# Design review: an antibody Fv against a HigA family antidote protein

An arginine on a helix marks this site, with a lysine about one turn along and small or polar residues around them. The target is a HigA family addiction module antidote protein from Gammaproteobacteria, and the binder is an antibody Fv. All structures and binding effects described here are computed predictions, not measurements.

Target sequence: MNRMHNPPHPGELIKETMETLNLSARALAKALDVAPSTVQRLISGKSDISPEMAIRLSIVIGSSEQVWMGMQDAYDLWQARQSIDVSKLRKLDFA

Starting design: VH: QITLKESGPTLVKPTQTLTLTCTFSGFSLDAFLTIVSWIRQPPGKALEWLALIPNTGKVENNPSLKSRLTVTKDTSKNQVVLTMTNMDPVDTATYYCARESPQGGFDYWGQGTLVTVSS VL: DIQMTQSPSSLSTSVGDRVTITCRASQGISKYLAWYQQKPGKAPKLLIYEASKLQSGVASRFSGSGSGTDFTFTISSLQPEDVATYFCQQEVDDPLTFGQGTKLEIK

A model of the two together, with the target as the first chain:
């Protein structure tokens, strides 16, 4: 499995999509049926993609729920690996 | 070519119900990201946003007027209808329908219709 | 509701002059502000969206700037056809709200 190095917050893809399609945050928010502030927090990286938001994004922008959640997971794993000490962890013996 | 036009009565008595129709062409209310709003302007005063209806049909009303407003659409006729109950002389205004641009702002407006509320 | 306050309420100046109108929001609206021109008896015309982006077909002498709560609209060189009322509108929260307008006249 290829682990992404320092993946961007998935809100960055949403922001780039908005810029490419020349969409305002308000227009996208109405299409997603959420408040404009919800979109603003997401594209600035201040909030994460929830499963509910992944469903909304998959319908409105496209791709899939699994792709949106996967981008969020990749971001979260990178952030967590920067702070966690794994040197004391050992695999359990199931045999 | 995108156009919008308001139609309905220009004189209404206090307590009556106002019904205005916005007839438009050059776009469909069912199209993605399409939003139409009703906006009014009392003579010499600021514009006041009343309501919107997006392609999804989920209407949003100005909370200060919510109990008085009903907005419906008929996409086969390219129409949006505003109904406003219990009219009062303070509701005298020019009423506009306008399309919200996906890029921001209201990029197309009807010419407006002046509705006077008096006995 | 977000209140939009414009300054000045009216302005009289000469053809060719630089015109500056300000708009202040009662709370932060980022860059989500539009500017309109309205001539007597006519519907508003969108000039600027997202604080600084020029609407298609609008003359380049019109411009906007600002973010947060303080916004500025500028006409670089006033023309006779620019006599109108100008107003801002926030695009962040419902109900959408408009400034009270600035009436621009030529001396």
């Amino acid at each position: 499995m290829n682990r992404m190095h320092n993946p961007p917050h998935p809100g960055e893809l949403i922001k780039e999509t908005m810029e490419t399609l020349n969409l305002s945050a308000r227009a996208l928010a109405k299409a997603l049926d959420v408040a404009p502030s919800t979109v603003q927090r997401l594209i600035s990286g201040k909030s994460d993609i929830s499963p509910e938001m992944a469903i909304r994004l998959s319908i409105v922008i496209g791709s899939s729920e699994q792709v949106w959640m996967g981008m969020q997971d990749a971001y979260d794993l990178w952030q967590a690996r920067q702070s966690i000490d794994v040197s004391k962890l050992r695999k359990l013996d199931f045999a | 070519q995108i156009t919008l036009k308001e139609s309905g009565p220009t004189l209404v008595k206090p307590t009556q119900t106002l019904t205005l129709t916005c007839t438009f062409s050059g776009f469909s209310l069912d199209a993605f990201l399409t939003i139409v709003s009703w906006i009014r302007q009392p003579p010499g005063k600021a514009l006041e946003w009343l309501a919107l209806i997006p392609n999804t049909g989920k209407v949003e009303n100005n909370p200060s007027l919510k109990s008085r407003l009903t907005v419906t659409k008929d996409t086969s006729k390219n129409q949006v209808v505003l109904t406003m109950t219990n009219m009062d002389p303070v509701d005298t205004a020019t009423y506009y329908c306008a399309r919200e641009s996906p890029q921001g702002g209201f990029d197309y407006w009807g010419q407006g219709t002046l509705v006077t509320v008096s006995s | 509701d977000i209140q939009m306050t414009q300054s000045p309420s009216s302005l009289s100046t000469s053809v060719g002059d630089r015109v500056t109108i300000t708009c202040r929001a009662s709370q932060g609206i980022s860059k989500y502000l539009a500017w309109y021109q309205q001539k007597p008896g006519k519907a508003p015309k969108l000039l600027i969206y997202e604080a600084s982006k020029l609407q298609s077909g609008v003359a380049s002498r019109f411009s906007g700037s600002g973010s947060g709560t303080d916004f500025t609209f500028t006409i670089s060189s006033l023309q006779p056809e620019d006599v109108a009322t100008y107003f801002c509108q926030q695009e962040v929260d419902d109900p959408l709200t408009f400034g009270q307008g600035t009436k621009l006249e030529i001396k």

HC and LC mark the binder's heavy and light chain residues, numbered sequentially along each chain. At the start, target R26 forms salt bridges with HC E100 and LC D94, and target K30 with HC E60 and LC D94. Each round makes one replacement in the working design, the best design so far, and is judged against it.

## Round 1: LC D94R

Per the prediction, LC D94R appears to compromise binding. The aspartate in CDR-L3 bridges target R26 and K30, whereas the arginine variant cannot be placed reliably. A positive charge probably fits poorly beside these basic side chains, and the aspartate stays.

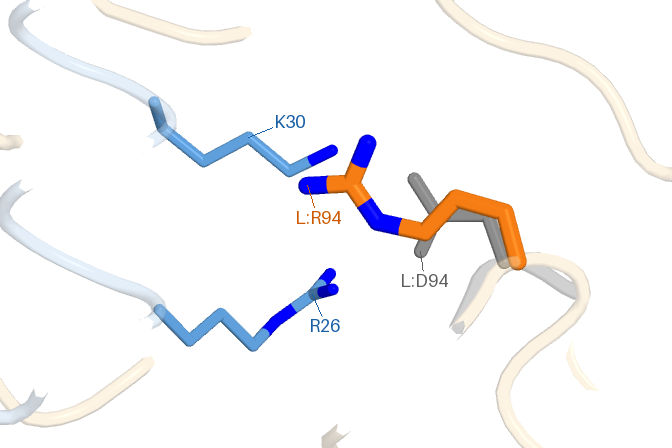
LC D94R is laid onto the earlier design's pose near target R26 and K30, with the old side chain gray, the new one orange and target residues blue. The close-ups each come from a single predicted structure, whose polar contacts are dashed; only those that persist from model to model count as bonds in the text.

## Round 2: HC I35E

According to the structural model, HC I35E decreases binding. The isoleucine in CDR-H1 rests against target K30, and the glutamate variant has no dependable pose. An acid near lysine looks attractive, but this position may need nonpolar contact with the lysine's hydrocarbon stem. Isoleucine is retained.

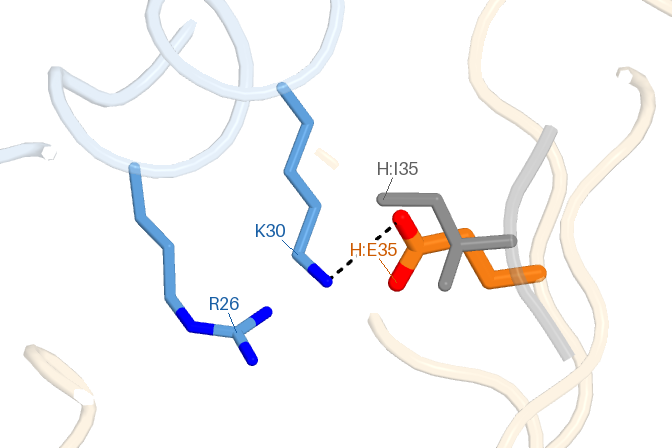
HC I35E is shown with target R26 and K30.

## Round 3: HC Q103T

HC Q103T is predicted to leave the binder holding the target about as tightly. In CDR-H3, glutamine lies against target N22 and hydrogen bonds to its backbone. Threonine keeps only the packing, which suggests that the bond contributes little. The working design keeps glutamine.

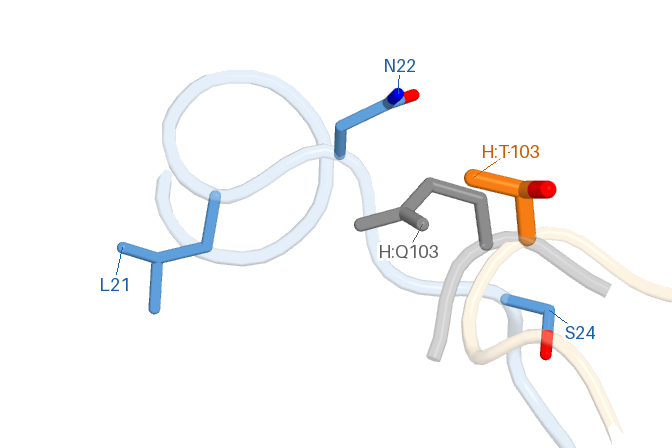
HC Q103T is shown with target L21, N22 and S24.

## Round 4: LC D94G

With LC D94G, predicted binding suffers. Glycine removes the carboxylate that pairs with target R26 and K30, and the variant's placement is uncertain. Since glycine adds no charge, losing the acid may be harmful in itself, though a looser loop could contribute. The replacement is dropped.

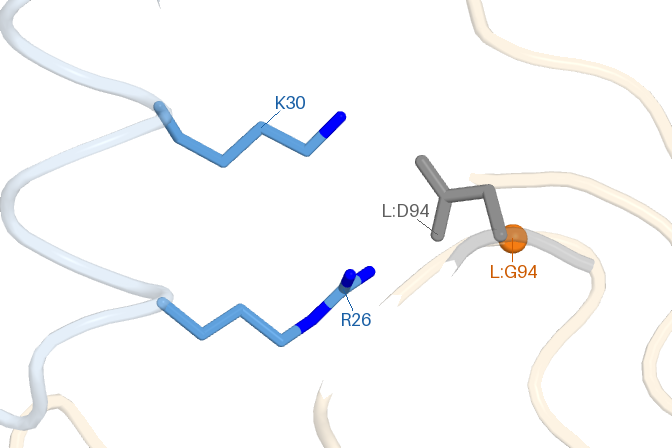
LC D94G is shown with target R26 and K30.

## Round 5: LC L96F

Variant LC L96F shows a loss in computed affinity. The leucine in CDR-L3 sits against target R26, while phenylalanine yields no trustworthy arrangement. Both are hydrophobic, so the larger, rigid ring may be the wrong shape for this space. Leucine stays.

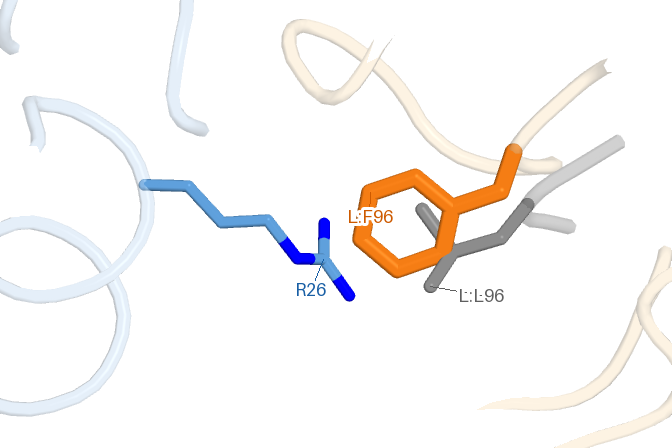
LC L96F is shown with target R26.

## Round 6: LC D94S

Think of LC D94S as a downgrade to predicted binding. Serine is small and polar, but cannot reproduce the aspartate's salt bridges to target R26 and K30, and no clear pose emerges. Polarity without negative charge seems insufficient, and the aspartate remains.

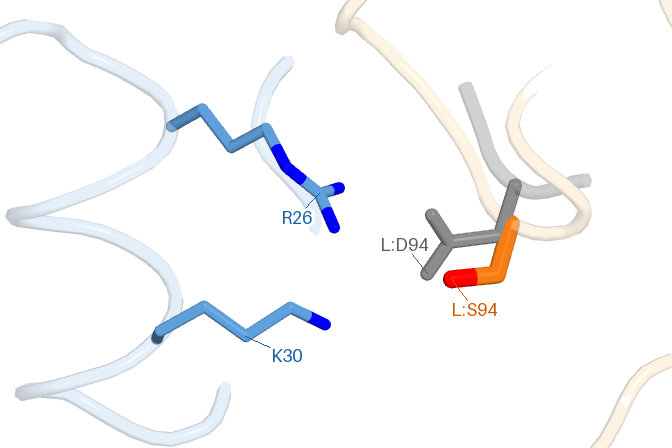
LC D94S is shown with target R26 and K30.

## Round 7: LC Y32E

Per the calculation, LC Y32E appears to boost binding. The tyrosine in CDR-L1 packs against target A25 and Q40, whereas glutamate only grazes target S24, A25, R26 and Q40. HC Q103 also loses its hydrogen bond to the target N22 backbone. These contacts do not explain the gain, although longer-range attraction to target R26 is plausible. LC E32 enters the working design.

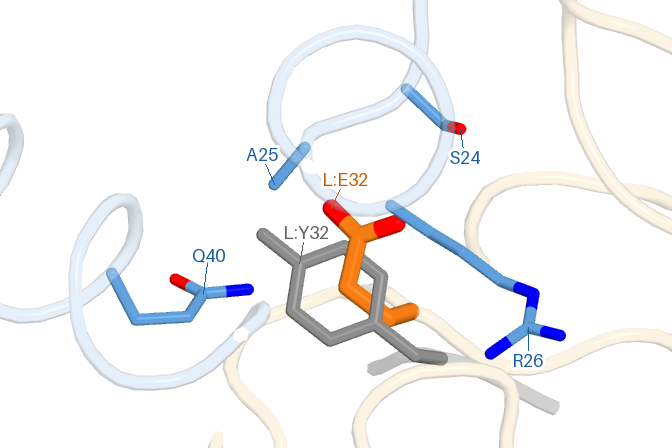
LC Y32E is shown with target S24, A25, R26 and Q40.

## Round 8: HC G104R

According to the model, HC G104R sharply decreases binding. The glycine in CDR-H3 just brushes target S24, and the arginine variant cannot be positioned with confidence. Crowding, an altered loop shape or added positive charge near a basic site could each be responsible. Glycine is kept.

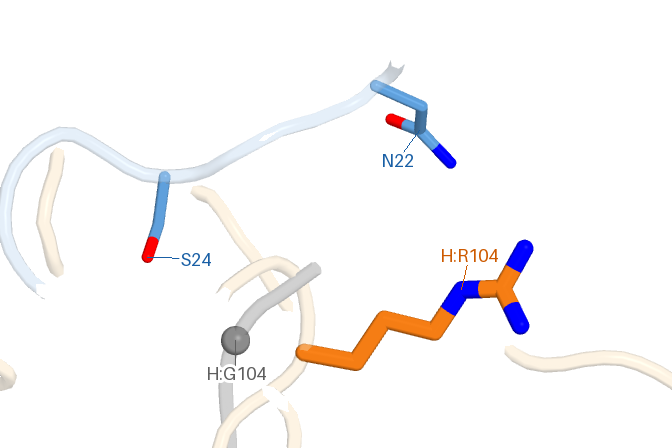
HC G104R is laid onto the earlier design's pose near target N22 and S24.

## Round 9: LC D94G

LC D94G, now alongside LC E32, is expected to leave the binder holding the target less tightly. The salt bridges to target R26 and K30 give way to a faint contact with R26. The added glutamate apparently cannot stand in for the aspartate, which stays.

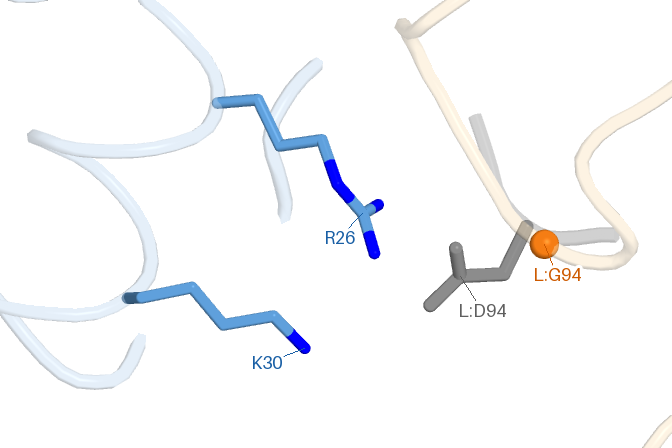
LC D94G is shown beside target R26 and K30.

## Round 10: LC V92Y

With LC V92Y, modelled binding improves. The valine in CDR-L3 only skims target R26, P36 and Q40, while tyrosine packs against Q40. Its longer reach and flat ring probably give the glutamine a surface to lie on. LC Y92 is carried forward with LC E32.

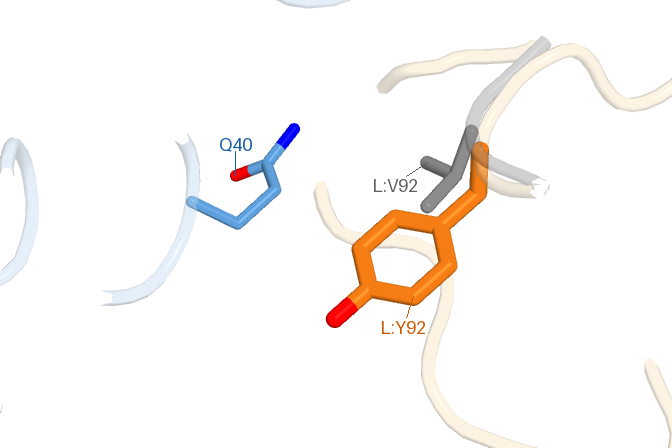
LC V92Y is shown with target Q40.

## Round 11: LC D94R

Variant LC D94R, made in the updated working design, shows a large loss in predicted affinity. The acid that pairs with target R26 and K30 is gone, and no reliable pose results. Lost attraction, perhaps compounded by repulsion, is the likely cause. The replacement is set aside.

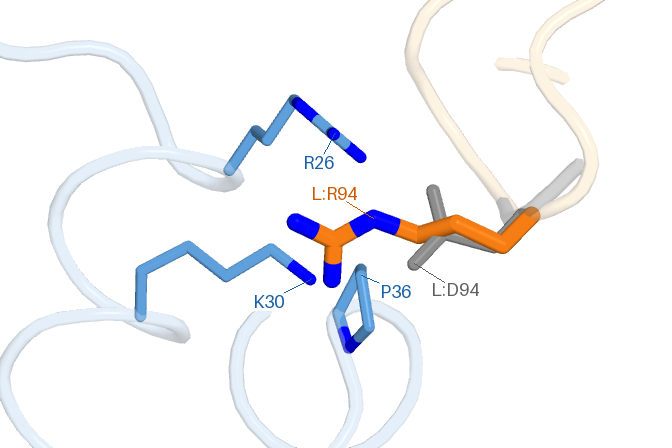
LC D94R is laid onto the earlier design's pose near target R26, K30 and P36.

## Round 12: HC E60S

Think of HC E60S as a downgrade to computed binding. The glutamate in CDR-H2 forms a salt bridge with target K30, while serine makes no lasting contact. HC L33 also loses its packing against target A27. Serine probably lacks both the reach and the charge to engage the lysine, and glutamate stays.

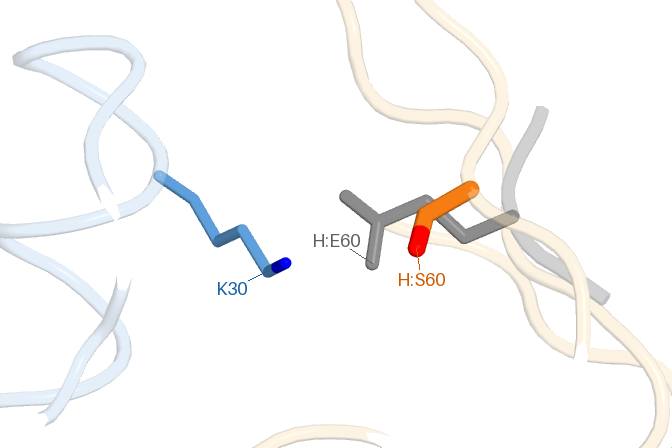
HC E60S is shown with target K30.

## Round 13: HC P102M

Per the prediction, HC P102M appears to be roughly neutral. Proline and methionine at this CDR-H3 position both use their backbone to hydrogen bond with target S24, which may explain the tolerance. Methionine adds packing against target L23 without evident benefit, so proline remains.

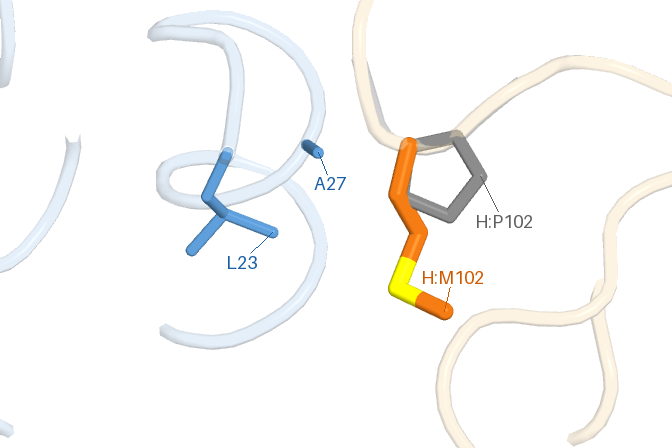
HC P102M is shown with target L23 and A27.

## Round 14: LC Y92K

According to the structural model, LC Y92K greatly decreases binding. Tyrosine's packing against target Q40 is replaced by a glancing contact with target P36, and HC L33 shifts from target A27 to L23. Like the earlier valine, lysine fails to settle against Q40, and its charge may also be unwelcome near target R26. Tyrosine is retained.

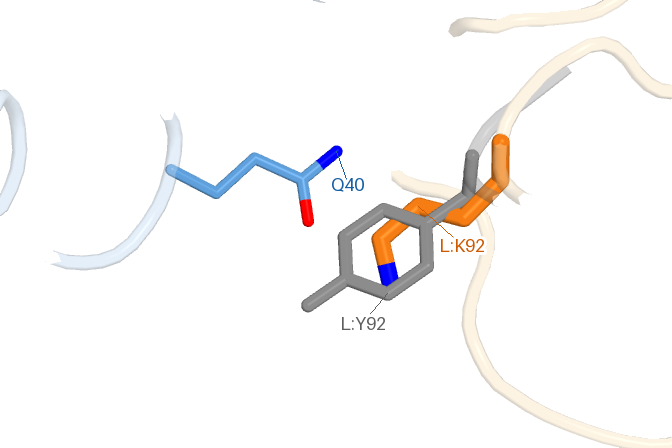
LC Y92K is shown with target Q40.

## Round 15: HC L33Y

HC L33Y is predicted to leave the binder gripping the target less tightly. In the working design, this CDR-H1 leucine lies against target A27 and A31, while tyrosine keeps only A27. The ring may fit less well over these small helix residues. Leucine stays.

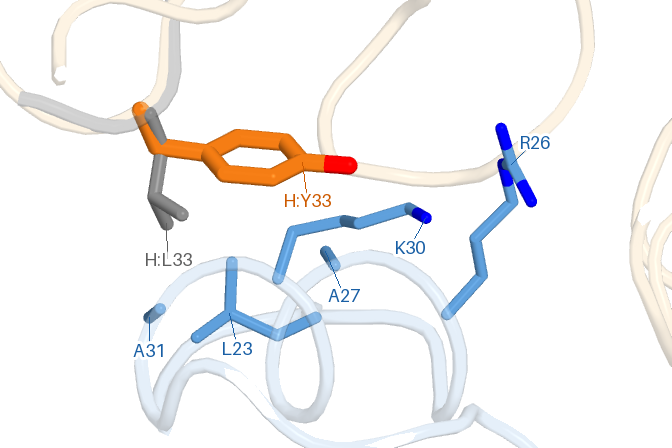
HC L33Y is shown with target L23, R26, A27, K30 and A31.

## Round 16: HC N55W

With HC N55W, predicted binding improves. The asparagine in CDR-H2 has no consistent contact, whereas tryptophan packs against target K30 and A31. HC L33 loses its packing against target A27 and A31, so the broad indole ring seems to more than repay that loss. HC W55 joins the working design.

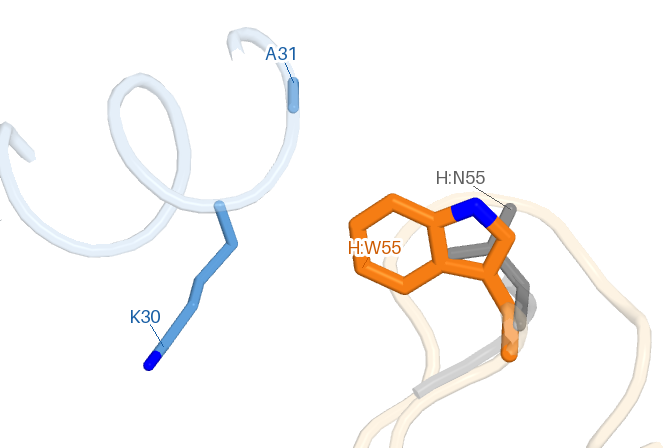
HC N55W is shown with target K30 and A31.

## The design with LC Y32E, LC V92Y and HC N55W

Best design overall: VH: QITLKESGPTLVKPTQTLTLTCTFSGFSLDAFLTIVSWIRQPPGKALEWLALIPWTGKVENNPSLKSRLTVTKDTSKNQVVLTMTNMDPVDTATYYCARESPQGGFDYWGQGTLVTVSS VL: DIQMTQSPSSLSTSVGDRVTITCRASQGISKELAWYQQKPGKAPKLLIYEASKLQSGVASRFSGSGSGTDFTFTISSLQPEDVATYFCQQEYDDPLTFGQGTKLEIK

This design is predicted to bind far better than the start, with moderate confidence in the modelled interface. The salt bridges to target R26 and K30 persist, and LC E32 now hydrogen bonds to target Q40. Target N22 forms hydrogen bonds with HC Q103, framework residue LC Y49 and LC K53 in CDR-L2.

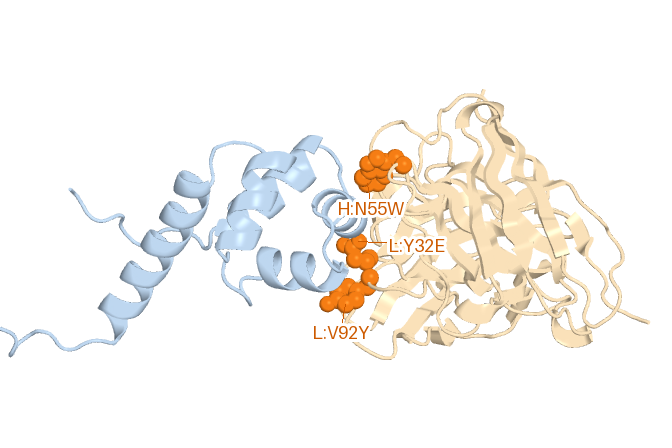
The whole final complex shows the target in pale blue and the binder in pale orange, with side chains that differ from the start as orange spheres.

## What this target wants from a binder

The predictions favor acidic side chains around target R26 and K30. Aspartate at LC 94 has the firmest support, since arginine, glycine and serine all fare worse. Glutamate is preferred to serine at HC 60 and to tyrosine at LC 32. HC E100 pairs with target R26 and HC K58 with target D33, though neither is tested by replacement.

Around these charges, the predictions favor well-fitted packing: tyrosine at LC 92 against target Q40, tryptophan at HC 55 against target K30 and A31, and aliphatic side chains at HC 35 and LC 96. Beside target N22 and S24 there is more freedom, with methionine tolerated at HC 102 and threonine at HC 103.

They disfavor positive charge at LC 92 and LC 94, arginine in place of HC G104, glutamate at HC 35, and the aromatic replacements tried at HC 33 and LC 96. Both acids and rings can raise predicted affinity, but neither helps where it displaces one of these aliphatic packing residues.